The target is a DUF4242 domain-containing protein from Candidatus Curtissbacteria.

Target sequence: MPFFIGVHKFPQALSDEEIEGKWAKYKQSCATLGIKPVKLHYNGAKASAFCETEASSEEEVTKAHEAAGLTVDEVIETKAAAKI

Starting minibinder: MKSKYDQIFNKLGFKIEDEGEWPIELDQAFAAYLDEKGEPETADEGIQFLIDFLRKVAEEEESE

The predicted pose of the binder on its target:
């Protein structure tokens, strides 16, 4: 299954709690869509996060963000699971 | 126990939620890129470093 990394740049710094809440909603959206949220790396003071998802397509990752009420600046597909 | 990517970003002040794994191929590519470019020293450098890496990976996939 393709592996996607979503790049997030927030308009302002966020608390850890705020970011962690967004991740929890995203995970719920992923479960509804049948895709796998893998992990999140975040730095609220830098208003930055990188979310990591296994999905069949970029559209699924985008839809999961939308369903959770989140934005994402860029979704990058990696072929690690599909290529040697 | 944890990938090179996780270690570097933790050192730069990034927190990790959940403990999923990068695919092994991606982790190996990141380790090689890190060896080539050197470790980022600040959170701002780390953010750009990762973005540059990911864009390079996407570019290489397109070539194949």
């Amino acid at each position: 299954m393709p592996f996607f990394i979503g790049v997030h740049k927030f308009p302002q710094a966020l608390s850890d709690e705020e970011i962690e809440g967004k991740w929890a909603k995203y995970k719920q959206s992923c479960a509804t869509l049948g895709i796998k949220p893998v992990k999140l790396h975040y730095n609220g003071a830098k208003a930055s996060a990188f979310c990591e998802t296994e999905a069949s397509s970029e559209e699924e990752v985008t839809k999961a963000h939308e369903a959770a009420g989140l934005t994402v600046d860029e979704v990058i597909e990696t072929k690690a699971a599909a290529k040697i | 126990m944890k990938s090179k990517y996780d270690q570097i970003f933790n050192k730069l002040g990034f927190k990790i939620e959940d403990e999923g794994e990068w695919p092994i191929e991606l982790d190996q590519a990141f380790a090689a890129y890190l060896d080539e470019k050197g470790e980022p020293e600040t959170a701002d450098e780390g953010i750009q470093f990762l973005i540059d890496f990911l864009r390079k990976v996407a570019e290489e996939e397109e070539s194949e």

None of these binders was made or tested, so every structure and outcome here is a prediction.

The first mutant combined F9Q, E25L and L26S. The binder's F9 had grazed target H41 and F50, E25 had touched target I84, and L26 had rested on target F3 and T78. It scored below the starting design. Q9 hydrogen-bonded to target H41 and L25 reached target A81, but serine lost both of leucine's contacts, a plausible cost.

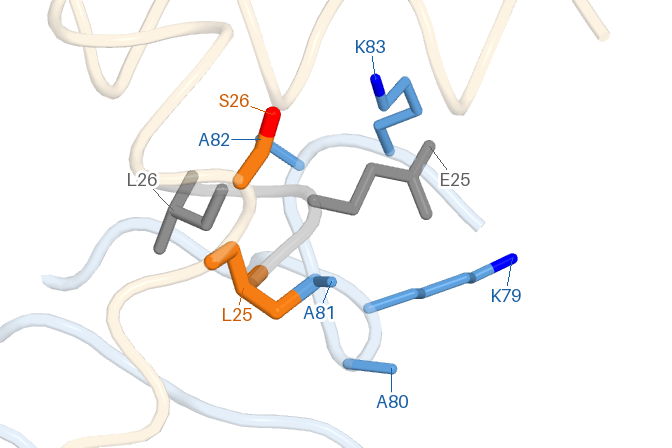
E25L and L26S near target A81 and A82, with old side chains gray, new ones orange and target residues blue. Each close-up shows one of several predicted models, with close polar atoms joined by dashes; some don't hold up in repeat predictions, and the text doesn't count them.

Next came S3L, L54A and E61A. S3 had no lasting partner, L54 lay against target I5 and I76, and E61 met target T78 and K79. Predicted affinity hardly moved, and the start remained the incumbent. The alanines still reached target I76 and K79, and a new salt bridge from binder E19 to target K27 may have offset the lost contacts.

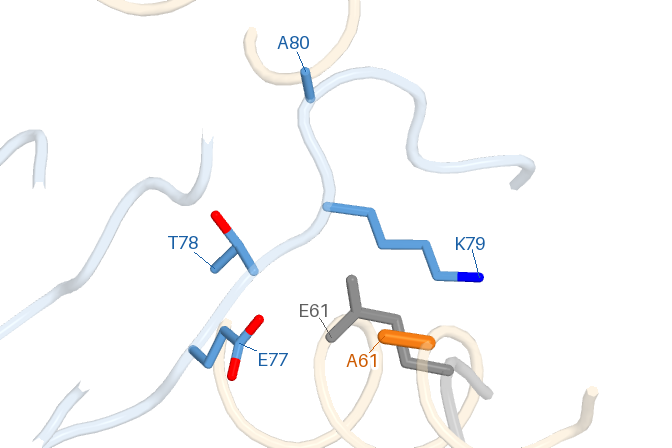
E61A beside target T78 and K79.

L54A returned with W22M, replacing a tryptophan that covered target F3 and I5 and hydrogen-bonded to target E52. This mutant scored about level with the incumbent and was set aside. Methionine only skimmed the surface, suggesting that the large ring was dispensable.

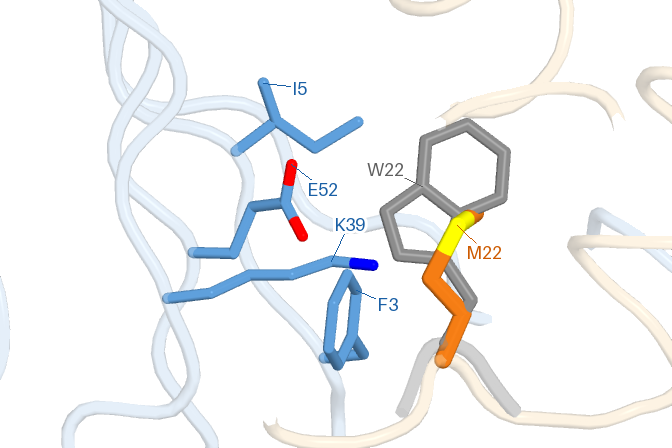
W22M among target F3, I5, K39 and E52.

D6I, E17Y and L54M followed. D6 had formed a salt bridge with target K39 and a hydrogen bond with target H41, while E17 lay against target W23 and L40. The modelled interaction got weaker. Y17 hydrogen-bonded to target K27, but M54 lost target I76 and I6 found no partner. Losing aspartate's polar bonds probably contributed.

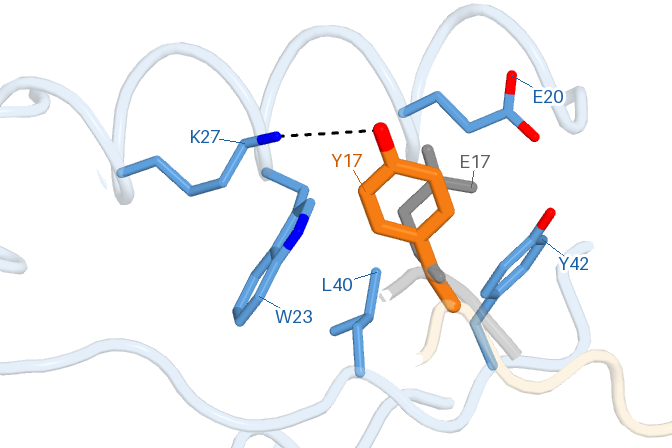
E17Y near target W23, K27 and L40.

W22M was then paired with L50V, shortening a side chain that touched target F50. Predicted affinity increased, and both swaps entered the incumbent. M22 touched target F3, V50 kept target F50, and binder F9 settled against target H41. The contacts do not clearly explain the gain, and neither swap was tried alone.

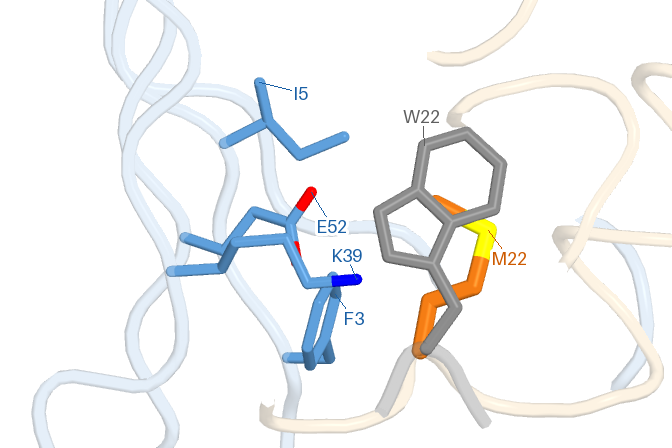
W22M beside target F3 and I5.

The next mutant carried K15P, A29K and L54A. K15 had made a salt bridge with target D16, A29 had no steady partner, and L54 touched target I5, F50 and I76. It scored far below the incumbent. Proline kept the backbone hydrogen bond to target Y42 but lost the salt bridge, A54 retained only target I76, and binder M22 left target F3. With binder positions 22 and 50 already smaller, trimming 54 may have removed too much hydrophobic bulk.

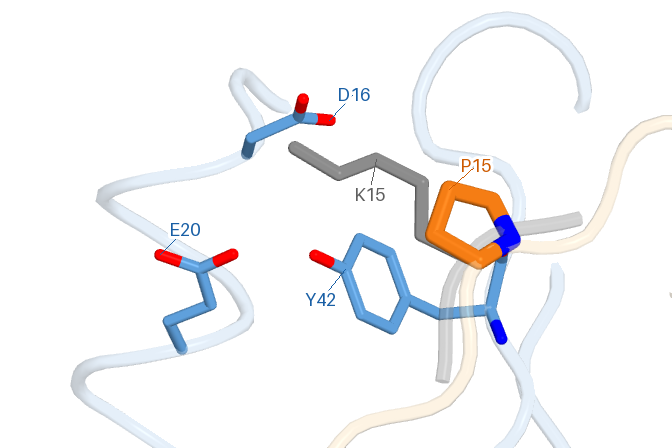
K15P near target D16 and Y42.

F9W, D44Q and I47H came together. On the target, F9 had touched H41 and F50, D44 had paired with K46, and I47 had met K46, S48 and F50. These swaps were predicted to weaken binding greatly. W9 kept the same partners, Q44 lost the salt bridge, and H47 hydrogen-bonded to target S48. The missing charge and a more polar neighbor for target F50 are both suspects.

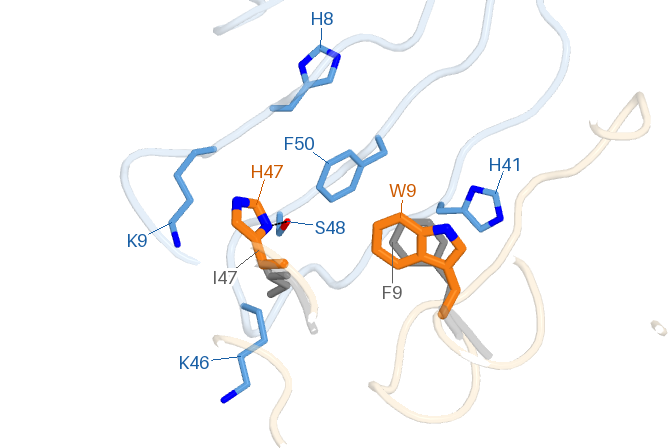
I47H and F9W around target H41, S48 and F50.

D6Y, D18W and S63W introduced aromatic rings. D6 had bonded to target K39 and H41, D18 to target W23 and K27, and S63 had brushed target K83. Predicted affinity decreased sharply. W18 found target V38 and K39, but Y6 made only glancing contact and W63 nothing lasting. The rings apparently could not replace the aspartates' salt bridges.

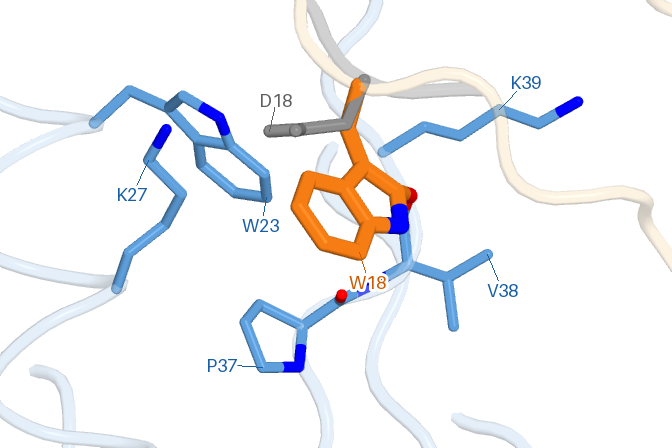
D18W near target K27, V38 and K39.

K15P reappeared with E17I and A58K. K15 had paired with target D16, E17 sat against target W23, Y42 and the like-charged E20, and A58 touched target I76. The modelled interaction got stronger, making this the incumbent. P15 kept the backbone bond to target Y42, K58 still touched target I76, and I17 nestled among target E20, W23, L40 and Y42. Isoleucine suits a strand and may have relieved charge repulsion while covering this largely hydrophobic patch, though its effect was not isolated.

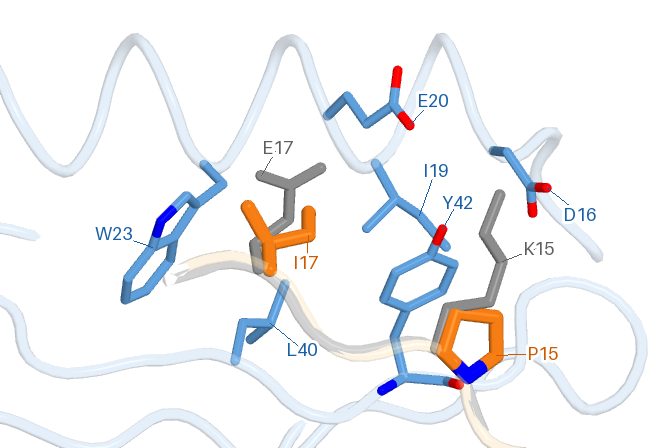
E17I and K15P beside target E20, W23, L40 and Y42.

Then came D18P, I47M and E64Q. D18 had bonded to target W23 and K27, I47 lay against target K46, S48 and F50, and E64 had no regular contact. This mutant scored above the incumbent and replaced it. P18 made little contact, M47 kept target K46 and F50, and Q64 hydrogen-bonded to target K83. That bond, along with packing between binder E19 and target K27 and between binder F14 and target F50, may have outweighed the loss of aspartate.

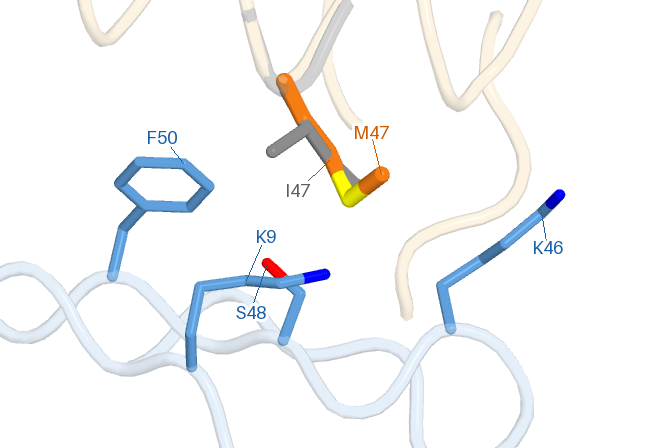
I47M near target K46, S48 and F50.

D6Q, V57Y and E60I changed both ends of the binder. D6 had held target K39 and H41, V57 touched target T78 and A81, and E60 lay along target A80, K83 and I84. The result scored far below the incumbent. It could not be placed reliably on the target, so a lost salt bridge or crowding by tyrosine remains a guess.

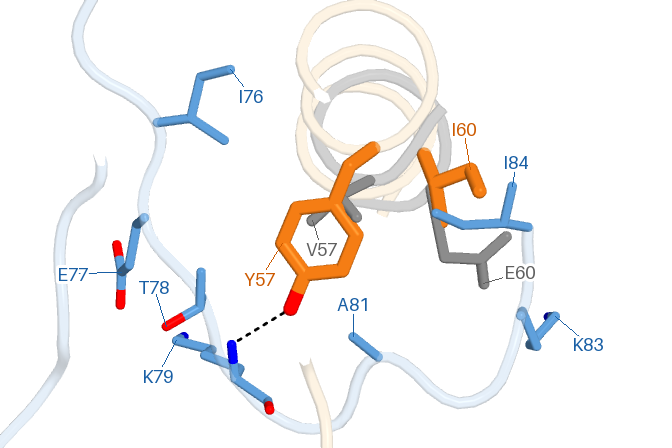
V57Y and E60I with target T78, A81, K83 and I84.

Another mutant made the swaps Y5I, V50I and E61A. Y5 had leaned on target I5 and H41, V50 touched target F50, and E61 sat near the like-charged target E77. The modelled interaction became much weaker. I50 kept its partner and A61 grazed target A80, but binder position 5 disengaged and binder D6 lost its bond to target H41. Tyrosine may have supported that whole corner.

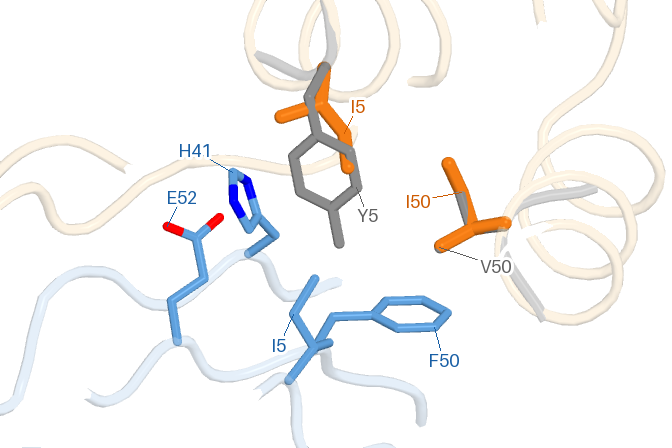
Y5I and V50I near target I5, H41 and F50.

I17M, L26A and I51D altered hydrophobic contacts: I17 with the patch around target W23, L26 with target F3 and T78, and I51 with target V7 and F50. A large decrease in predicted affinity followed. M17 lost target L40, A26 lost target F3, and D51 traded its packing for a salt bridge to target K9, probably poor compensation for the uncovered nonpolar surface.

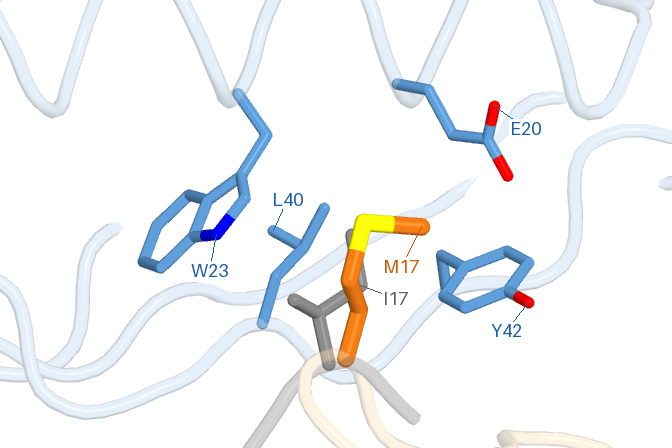
I17M among target E20, W23, L40 and Y42.

F14K and G20Y changed loop residues. F14 had spanned target H41, Y42, N43 and F50, while G20's backbone hydrogen-bonded to target V38 and K39. The pair was predicted to weaken binding severely. No trustworthy arrangement emerged to show why, but lysine is a poor substitute for an aromatic ring, and the loop may need glycine's backbone freedom.

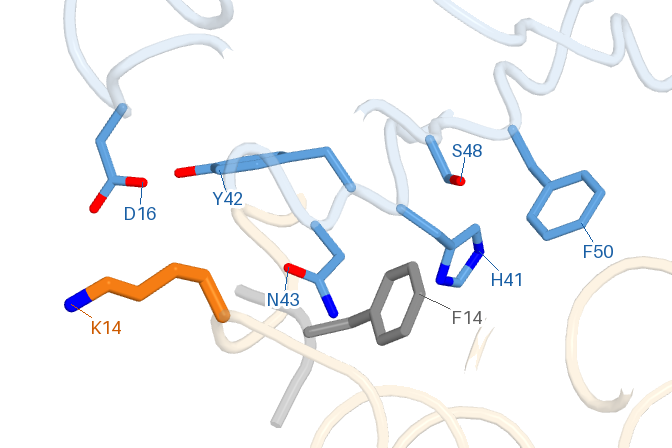
F14K with target H41, Y42, N43 and F50.

P18L, E21R and A29L were tried next. P18 had brushed target V38 and K39, E21 formed a salt bridge with that lysine, and A29 touched target A81. Predicted affinity decreased steeply. The binder's placement was uncertain, although arginine could plausibly repel the lysine that glutamate had attracted.

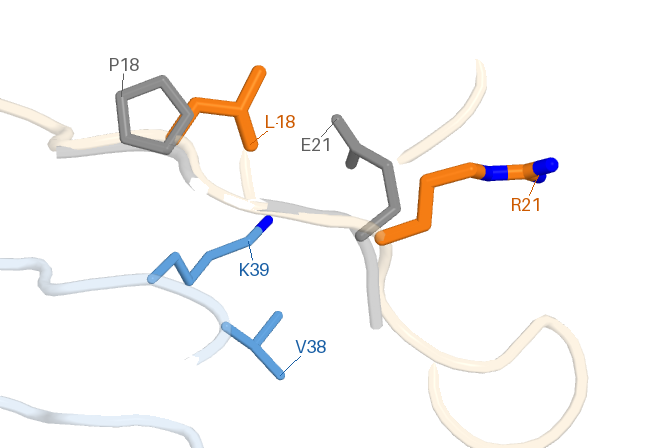
P18L and E21R with target V38 and K39.

In P18G, L26M and A43E, the old leucine had rested on target F3 and T78, while the other two residues made only light contact. This mutant scored below the incumbent. G18 and E43 stayed peripheral, and M26 lost target F3. That loss, or a floppier strand with glycine, could account for the decline.

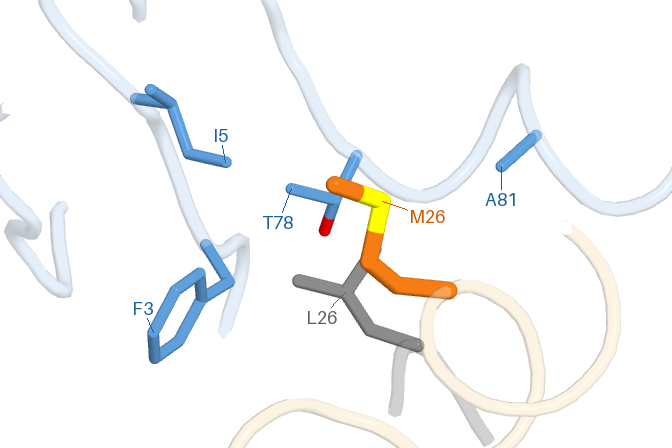
L26M near target F3 and T78.

V50I and E61K enlarged the side chain against target F50 and reversed the charge near target E77. The modelled interaction got far weaker. K61 did form a salt bridge with target E77 and I50 kept its partner, but binder Y5, G20 and A29 each lost a contact. Both mutants carrying V50I fared badly, hinting that its shape disturbed the fit, though it was never tried alone.

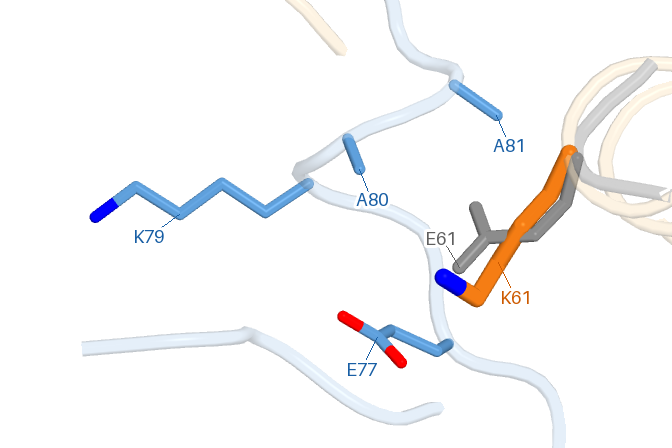
E61K beside target E77 and K79.

The best design overall was therefore the tenth mutant, carrying K15P, E17I, D18P, W22M, I47M, L50V, A58K and E64Q. It scored far above the start, with a confidently predicted interface.

Final sequence: MKSKYDQIFNKLGFPIIPEGEMPIELDQAFAAYLDEKGEPETADEGMQFVIDFLRKVKEEEESQ

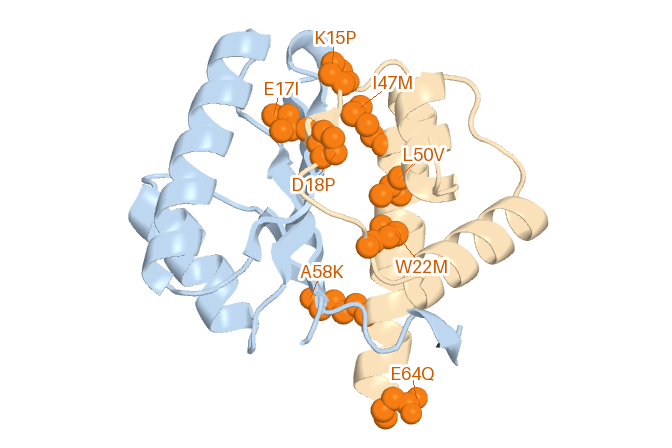
The final complex, with the target pale blue, the binder pale orange and the changed side chains as orange spheres.

For this target, the predictions favor a binder whose backbone at positions 15, 17, 19 and 20 hydrogen-bonds along the target strand from V38 to Y42, with phenylalanine at binder position 14, isoleucine at 17 and glycine at 20. They also favor well-fitted nonpolar cover: binder Y5 and F9 against target H41, binder M22 and L26 against target F3, binder M47, V50 and I51 around target F50, and binder L54 over target I5 and I76. Around that core, acidic binder residues D6, E19, E21 and D44 suit target lysines K27, K39 and K46, while binder Q64 offers target K83 a hydrogen bond.

Because the swaps came in groups, the warnings are tentative. The predictions argue against replacing binder D6, putting polar or charged residues at binder positions 14, 26, 47 or 51, and enlarging V50. New salt bridges did not rescue mutants that gave up important-looking packing, so the modelled interface seems best served by preserving its hydrophobic fit first.